A protein surface made mostly of loops, with hydrophobic and acidic side chains interspersed, poses a mixed problem: a binder must cover nonpolar groups while compensating the polar ones it removes from water. Such a site on a PAAR domain-containing protein from Burkholderiaceae was the target for a 91-residue minibinder.

Target sequence: MKKAPIRYNDFSTHNGQDTGRVVTASSTLIIDNLAAALDGDFVDCPKHGRVQLVGGNDGYVENGRYLIVHRCKTTCGAEVLASTDEFEI

Starting binder: DKEEREKMVKAIKEILREGTKKGMSPREIIIELARRIAKKFGKYKDVKMTEEEIKSFAKLIRGNMSEKRIEALARSLASFLMKKLEELLAQ

This is the structural model for those sequences.
């Protein structure tokens, strides 16, 4: 399964509950007018507050930070879901 | 400078289409892109991409790219080069 990038304002979820949003997106990649997120970018989780995206995909690295893709995790254990499939890596 | 961004995006899209049609490797396409942008947009003549930056963008190029993918890649490269110029001028 190809990995779709996570972008600004994409959802985070704890198994369908406590839905949060990606609130920073540091990548230079711009996909349909939204910047992509990198390792260490922030999610605002309604239950856990501001937490960080973790990990990524080794297909694209920017200044030592991996691109965050579909189903990557946050430090609070939430999962982020991509809203586009047009720039899979 | 919105108009300059759009001109650069258009130029990069053309380079991407040409390179993939000619069967150039992704790395060759990125290097040729940087060279042609520096020539066409003179204030970018001193903007350089590191080996790591070239490798990263090369990984995003496919031998058969949709126009939507070409557009996204071109806008990303334009934004990247414009940011590099800003960093260079701030030194």
């Amino acid at each position: 399964m190809k990995k779709a990038p996570i972008r600004y304002n994409d959802f985070s979820t704890h198994n369908g509950q406590d839905t949060g949003r990606v609130v920073t997106a540091s990548s230079t990649l711009i996909i349909d007018n939204l910047a992509a997120a990198l390792d260490g970018d922030f999610v605002d989780c309604p239950k856990h507050g501001r937490v960080q995206l973790v990990g990524g995909n080794d297909g694209y690295v920017e200044n030592g930070r991996y691109l965050i893709v579909h189903r990557c995790k946050t430090t609070c254990g939430a999962e982020v879901l991509a809203s586009t499939d047009e720039f899979e890596i | 400078d919105k108009e300059e961004r759009e001109k650069m995006v258009k130029a990069i899209k053309e380079i991407l289409r040409e390179g993939t049609k000619k069967g150039m490797s992704p790395r060759e396409i990125i290097i040729e892109l940087a060279r042609r942008i520096a020539k066409k947009f003179g204030k970018y003549k001193d903007v350089k991409m590191t080996e790591e930056e070239i490798k990263s963008f090369a990984k995003l190029i496919r031998g058969n790219m949709s126009e939507k993918r070409i557009e996204a890649l071109a806008r990303s490269l334009a934004s990247f080069l414009m940011k590099k110029l800003e960093e260079l001028l701030a030194q």

All structures and changes in binding were computed, not determined by experiment. Each design was made from, and compared with, the best so far, termed the template. Residues belong to the binder unless assigned to the target.

Design 1, S56M+K68N, replaced Ser56 in helix 3 and Lys68 in helix 4. Neither had assignable contacts, because the starting binder could not be placed reliably on the target. Relative to the template, the prediction was worse. Placement remained uncertain, leaving no structural explanation.

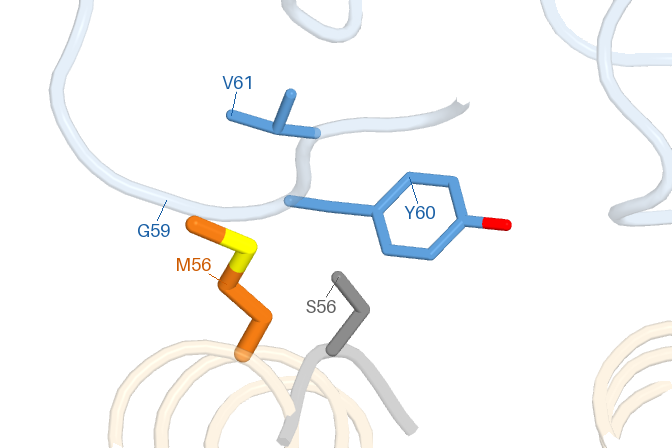
S56M near target Gly59, Tyr60 and Val61, with the old side chain gray, the new one orange and target residues blue. Dashes in these pictures mark polar contacts in a single prediction; the text counts only contacts that most of the models share.

Design 2, L73Y+K83F, put aromatic rings at two helix 4 positions with no known partners. Against the target, this form was predicted to perform worse than the template. No dependable contacts emerged for either ring.

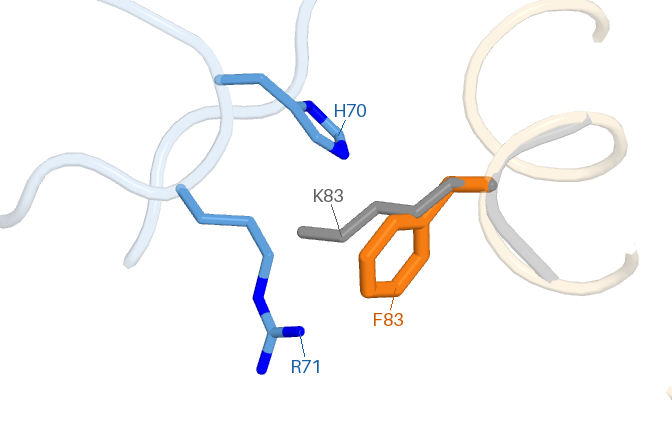
K83F near target His70 and Arg71, with the old binder superposed on the new pose.

Design 3, R69H+F80H, exchanged two more helix 4 residues whose contacts were undefined. The variant was expected to associate less readily than the template. Its binding mode was also unresolved.

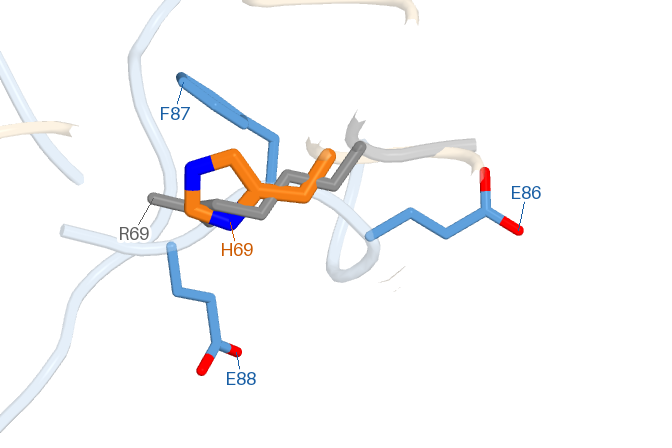
R69H near target Glu86, Phe87 and Glu88.

Design 4, S79F+F80L, altered adjacent helix 4 residues, again without established partners. The computed comparison favored it, and it became the template. The binder now had a defined position, with Phe79 against target Thr28 and Ile30 and Leu80 grazing target Thr28. The ring plausibly supplied nonpolar surface that serine lacked, although neither replacement was tested alone.

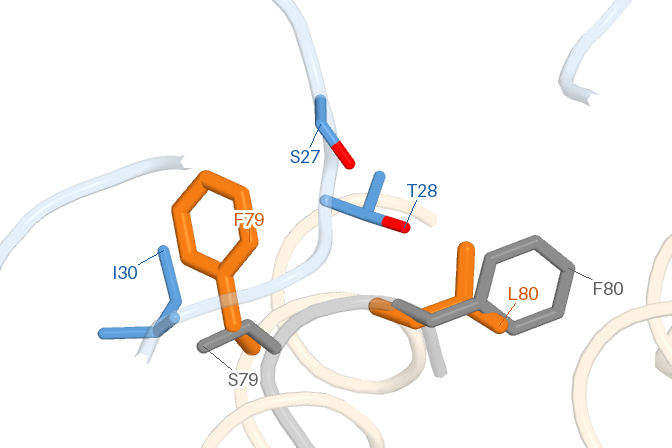
S79F+F80L near target Ser27, Thr28 and Ile30.

Design 5, A72T+F79Y, changed Ala72 in helix 4, which lay against target Ile31 and Phe87, and Phe79, which met target Thr28 and Ile30. Its predicted performance was far better, and both replacements were carried forward. The new residues kept those partners, while Glu52 in helix 3 gained packing with target Val61 and Glu62 and a hydrogen bond to the target Gly64 backbone. The slightly larger side chains may have reseated the binder, at the cost of some Leu60 and Lys68 packing.

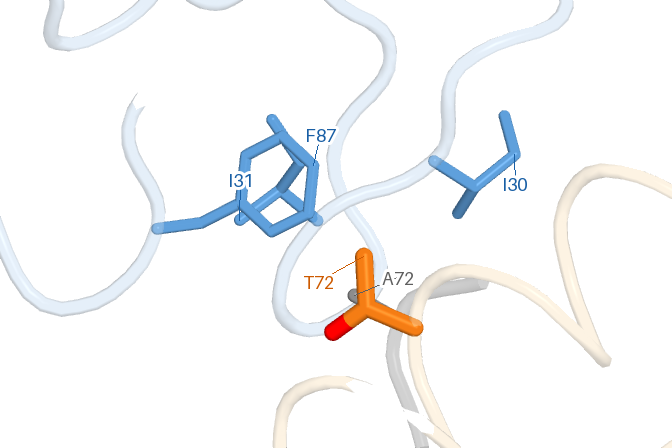
A72T near target Ile30, Ile31 and Phe87.

Design 6 was E52K+Y79F. Glu52 had lain along target Val61, Glu62 and Asn63, hydrogen bonding to the backbone of target Asn63 and Gly64; Tyr79 had covered target Thr28 and Ile30. The variant was predicted to associate far less readily. Phe79 preserved the packing, but Lys52 only brushed target Asn63. Lysine cannot accept backbone hydrogen bonds as a carboxylate does, which probably contributed.

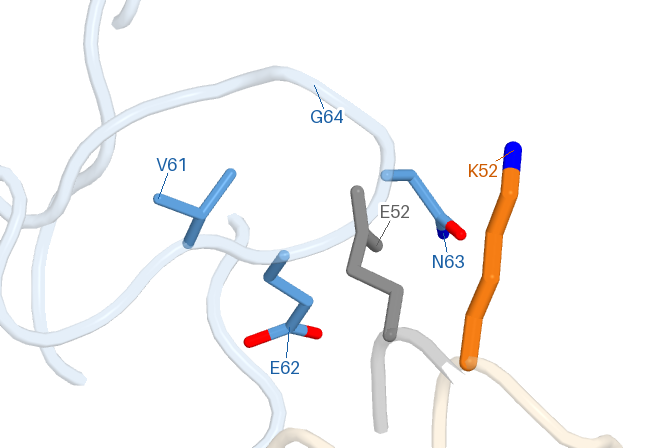
E52K near target Val61, Glu62, Asn63 and Gly64.

Design 7, S76N+Y79W, enlarged both Tyr79 and Ser76, a helix 4 residue that touched target Leu29 and hydrogen bonded to the target Ile30 backbone. The modelled result was far worse than the template's. Asn76 retained both interactions, whereas Trp79 kept target Thr28 but lost target Ile30. Some helix 3 packing also disappeared, suggesting that the added bulk shifted the binder.

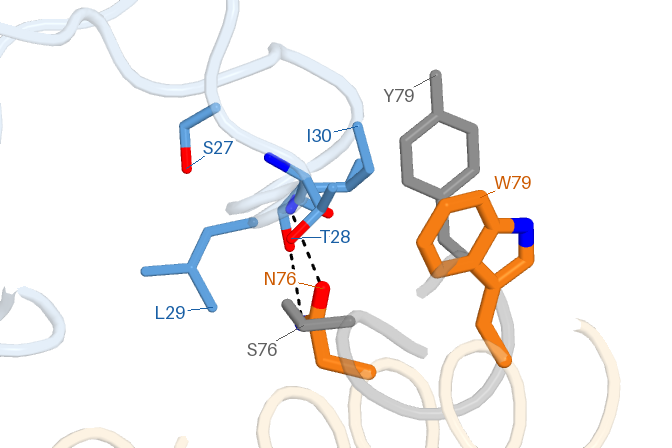
S76N+Y79W near target Ser27, Thr28, Leu29 and Ile30.

Design 8, S76A+L80G, removed the Ser76 hydroxyl and the Leu80 side chain, which rested on target Thr28. This form was predicted to perform far worse. Ala76 touched target Thr28 but lacked the backbone bond, and Gly80 made no persistent contact. Either loss could have mattered, as could glycine's low helix propensity.

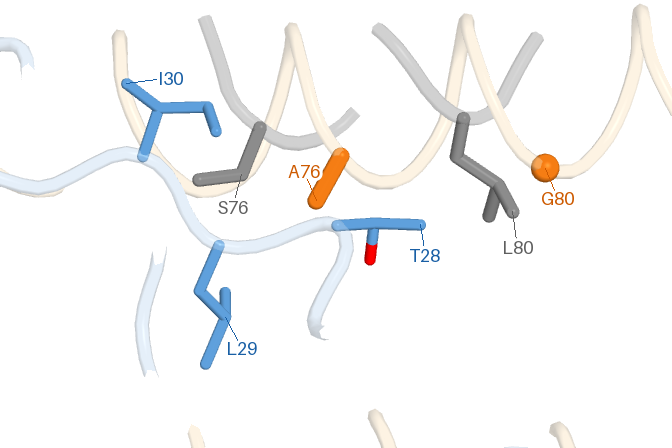
S76A+L80G near target Thr28, Leu29 and Ile30.

Design 9, E52N+K68N, neutralized the backbone-binding Glu52 along with Lys68, which formed salt bridges with target Asp32 and Glu86. Association was expected to be much poorer. Asn52 scarcely reached target Asn63, and Asn68 hydrogen bonded to the target Glu86 backbone instead. The short amides apparently lacked the reach and charge of the originals.

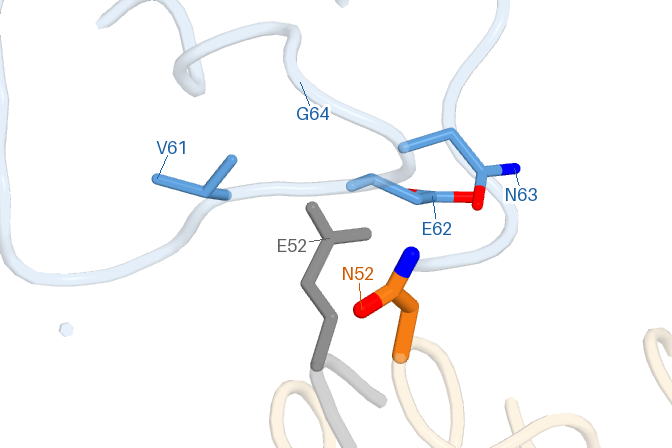
E52N near target Val61, Glu62, Asn63 and Gly64.

Design 10, R69L+Y79K, replaced Tyr79 together with Arg69, which lay against target Phe87 and hydrogen bonded to the target Glu88 backbone. Relative to the template, the prediction was far worse. Leu69 had no stable partner, Lys79 kept only target Ile30, and Glu52 lost part of its hold. Leucine presumably could not match arginine's length or hydrogen bonding.

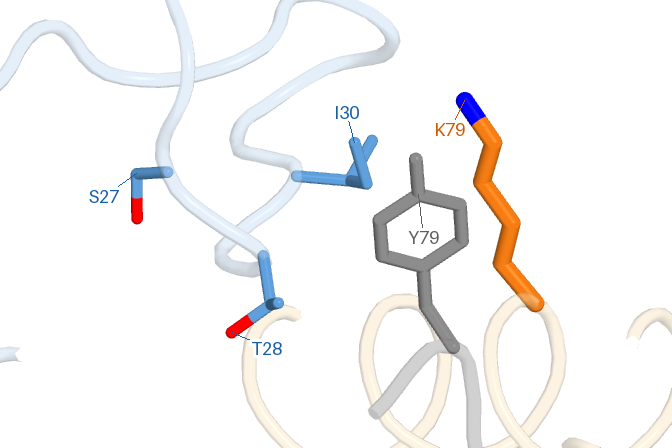
Y79K near target Ser27, Thr28 and Ile30.

Design 11, R69L+S76T, altered the residues bonded to the backbone of target Glu88 and Ile30. Against the target, its computed performance was far worse. No reliable complex was obtained, so crowding by threonine's extra methyl group remained conjecture.

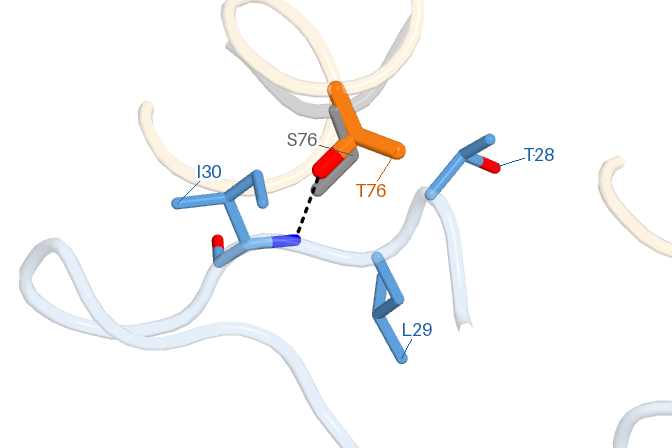
S76T near target Thr28, Leu29 and Ile30.

Design 12, S56Y+R69L, changed Arg69 together with Ser56, which contacted target Tyr60 and hydrogen bonded to the target Val61 backbone. The variant was predicted to associate far less readily. It could not be positioned with confidence; tyrosine may have been too large for so close an approach, compounding the loss of arginine.

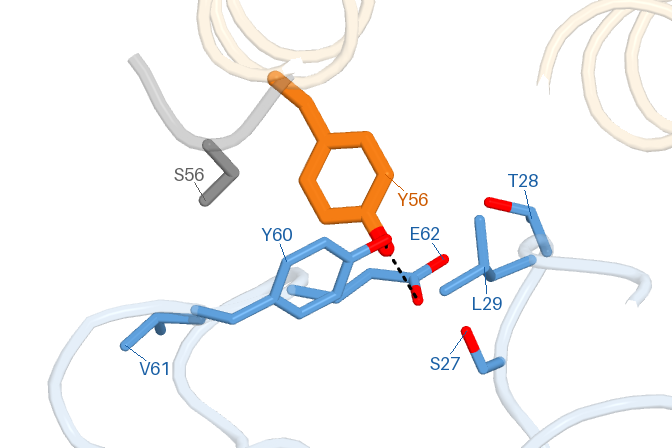
S56Y near target Ser27 to Leu29 and Tyr60 to Glu62.

Design 13, R69L+S76E, again removed arginine from beside target Phe87 and put a carboxylate in place of the serine next to target Leu29. The computed outcome was far worse. Contacts were unassignable, and because R69L never appeared alone, its share of these losses was unknown.

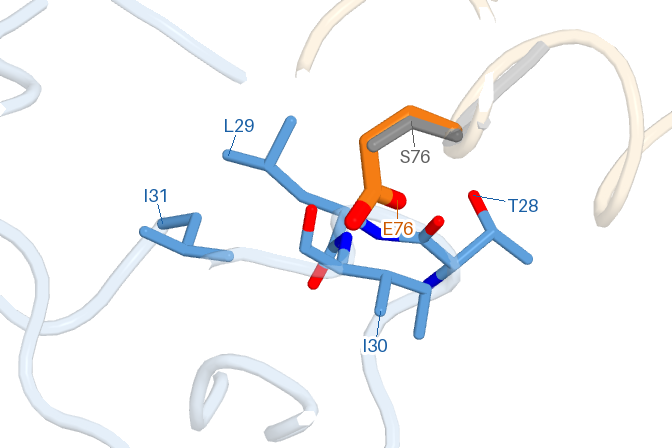
S76E near target Thr28 to Ile31, with the variant superposed on the earlier design's pose.

Design 14, E52D+Y79H, shortened the acid that reached target Asn63 and Gly64 and changed the ring over target Thr28 and Ile30. This form was expected to perform far worse. His79 kept both partners, but Asp52 had no lasting contact, and Lys59 lost its hydrogen bond to the target Asp58 backbone. Charge at position 52 therefore seemed insufficient without glutamate's length.

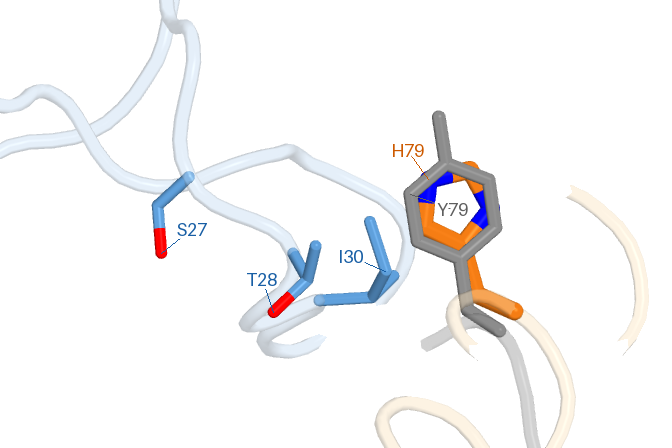
Y79H near target Ser27, Thr28 and Ile30.

Design 15, F57Y+Y79R, replaced Phe57 in helix 3, which touched target Tyr60, and Tyr79, which touched target Thr28 and Ile30. It was predicted to associate more readily and became the template. Both new residues kept the same partners, so contacts did not explain the gain. Arginine's aliphatic stem could evidently take over the ring's packing, but neither replacement could be credited separately.

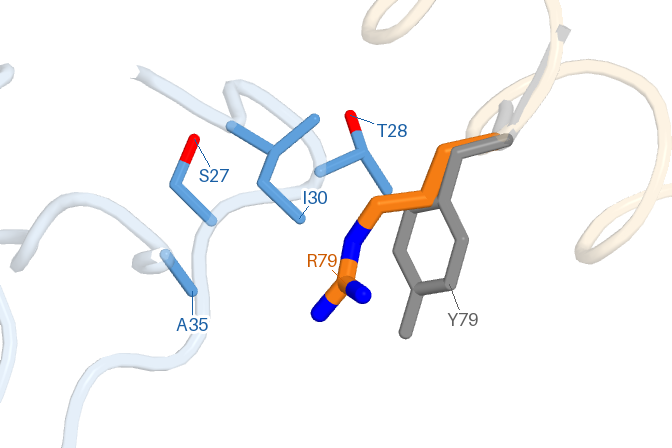
Y79R near target Ser27, Thr28, Ile30 and Ala35.

Design 16, K68E+S76A, reversed the charge facing target Asp32 and Glu86 and removed the hydroxyl beside the target Ile30 backbone. Relative to the new template, the prediction was far worse. The binder moved to a different pose, with Glu68 hydrogen bonded to target Asn9 and salt bridged to target Arg21, and Ala76 against target Ser83. Charge repulsion and the missing hydrogen bond probably disfavored the original arrangement.

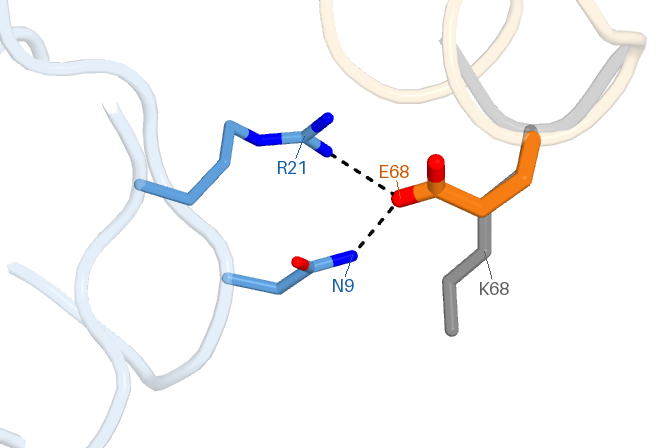
K68E near target Asn9 and Arg21, with the old binder superposed on the new pose.

Design 17, R69I+R79T, put short, branched residues in place of the arginines contacting target Phe87 and Glu88 and target Thr28 and Ile30, respectively. Its modelled performance was far worse. No trustworthy pose remained, possibly because the new side chains lacked reach.

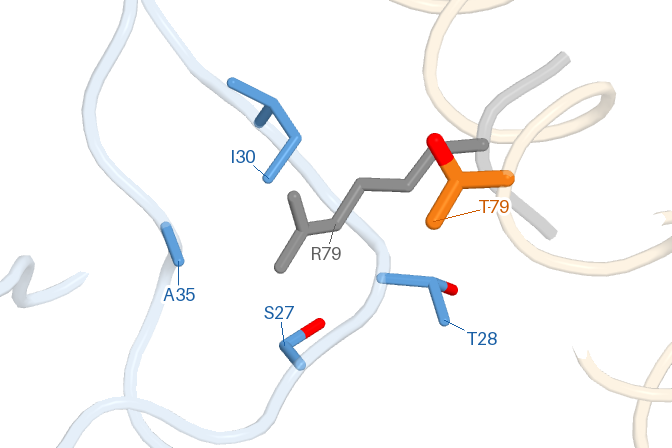
R79T near target Ser27, Thr28, Ile30 and Ala35.

Design 15 ranked highest overall. It differed from the starting binder by F57Y+A72T+S79R+F80L and was predicted to bind far better, through a confidently modelled interface.

Final binder: DKEEREKMVKAIKEILREGTKKGMSPREIIIELARRIAKKFGKYKDVKMTEEEIKSYAKLIRGNMSEKRIETLARSLARLLMKKLEELLAQ

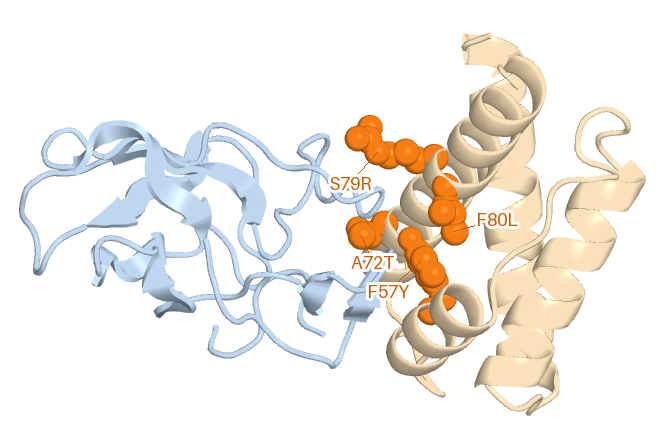
The final complex, with the target pale blue, the binder pale orange and side chains differing from the start as orange spheres.

The predictions favored two helices that combined nonpolar packing with hydrogen bonds to the target backbone. On helix 3, this meant a long carboxylate at 52 for target Asn63 and Gly64, a small hydroxyl residue at 56 for target Val61, and Lys59 for target Asp58. Aromatic Tyr57 met target Tyr60, while Leu60 covered target Tyr60, Phe87 and Ile89.

On helix 4, they favored a cation at 68 for target Asp32 and Glu86, arginine at 69 for target Phe87 and the Glu88 backbone, and serine at 76 for the target Ile30 backbone. Thr72 and Leu73 added packing around target Phe87, and Leu80 at target Thr28. At 79, the best designs spanned target Thr28 and Ile30 with arginine or tyrosine.

The predictions disfavored designs that shortened or reversed the charged residues at 52 and 68, lost Arg69, enlarged Ser56, altered Ser76 or placed glycine at 80. Because all replacements were made in pairs, these preferences for individual positions remained inferences.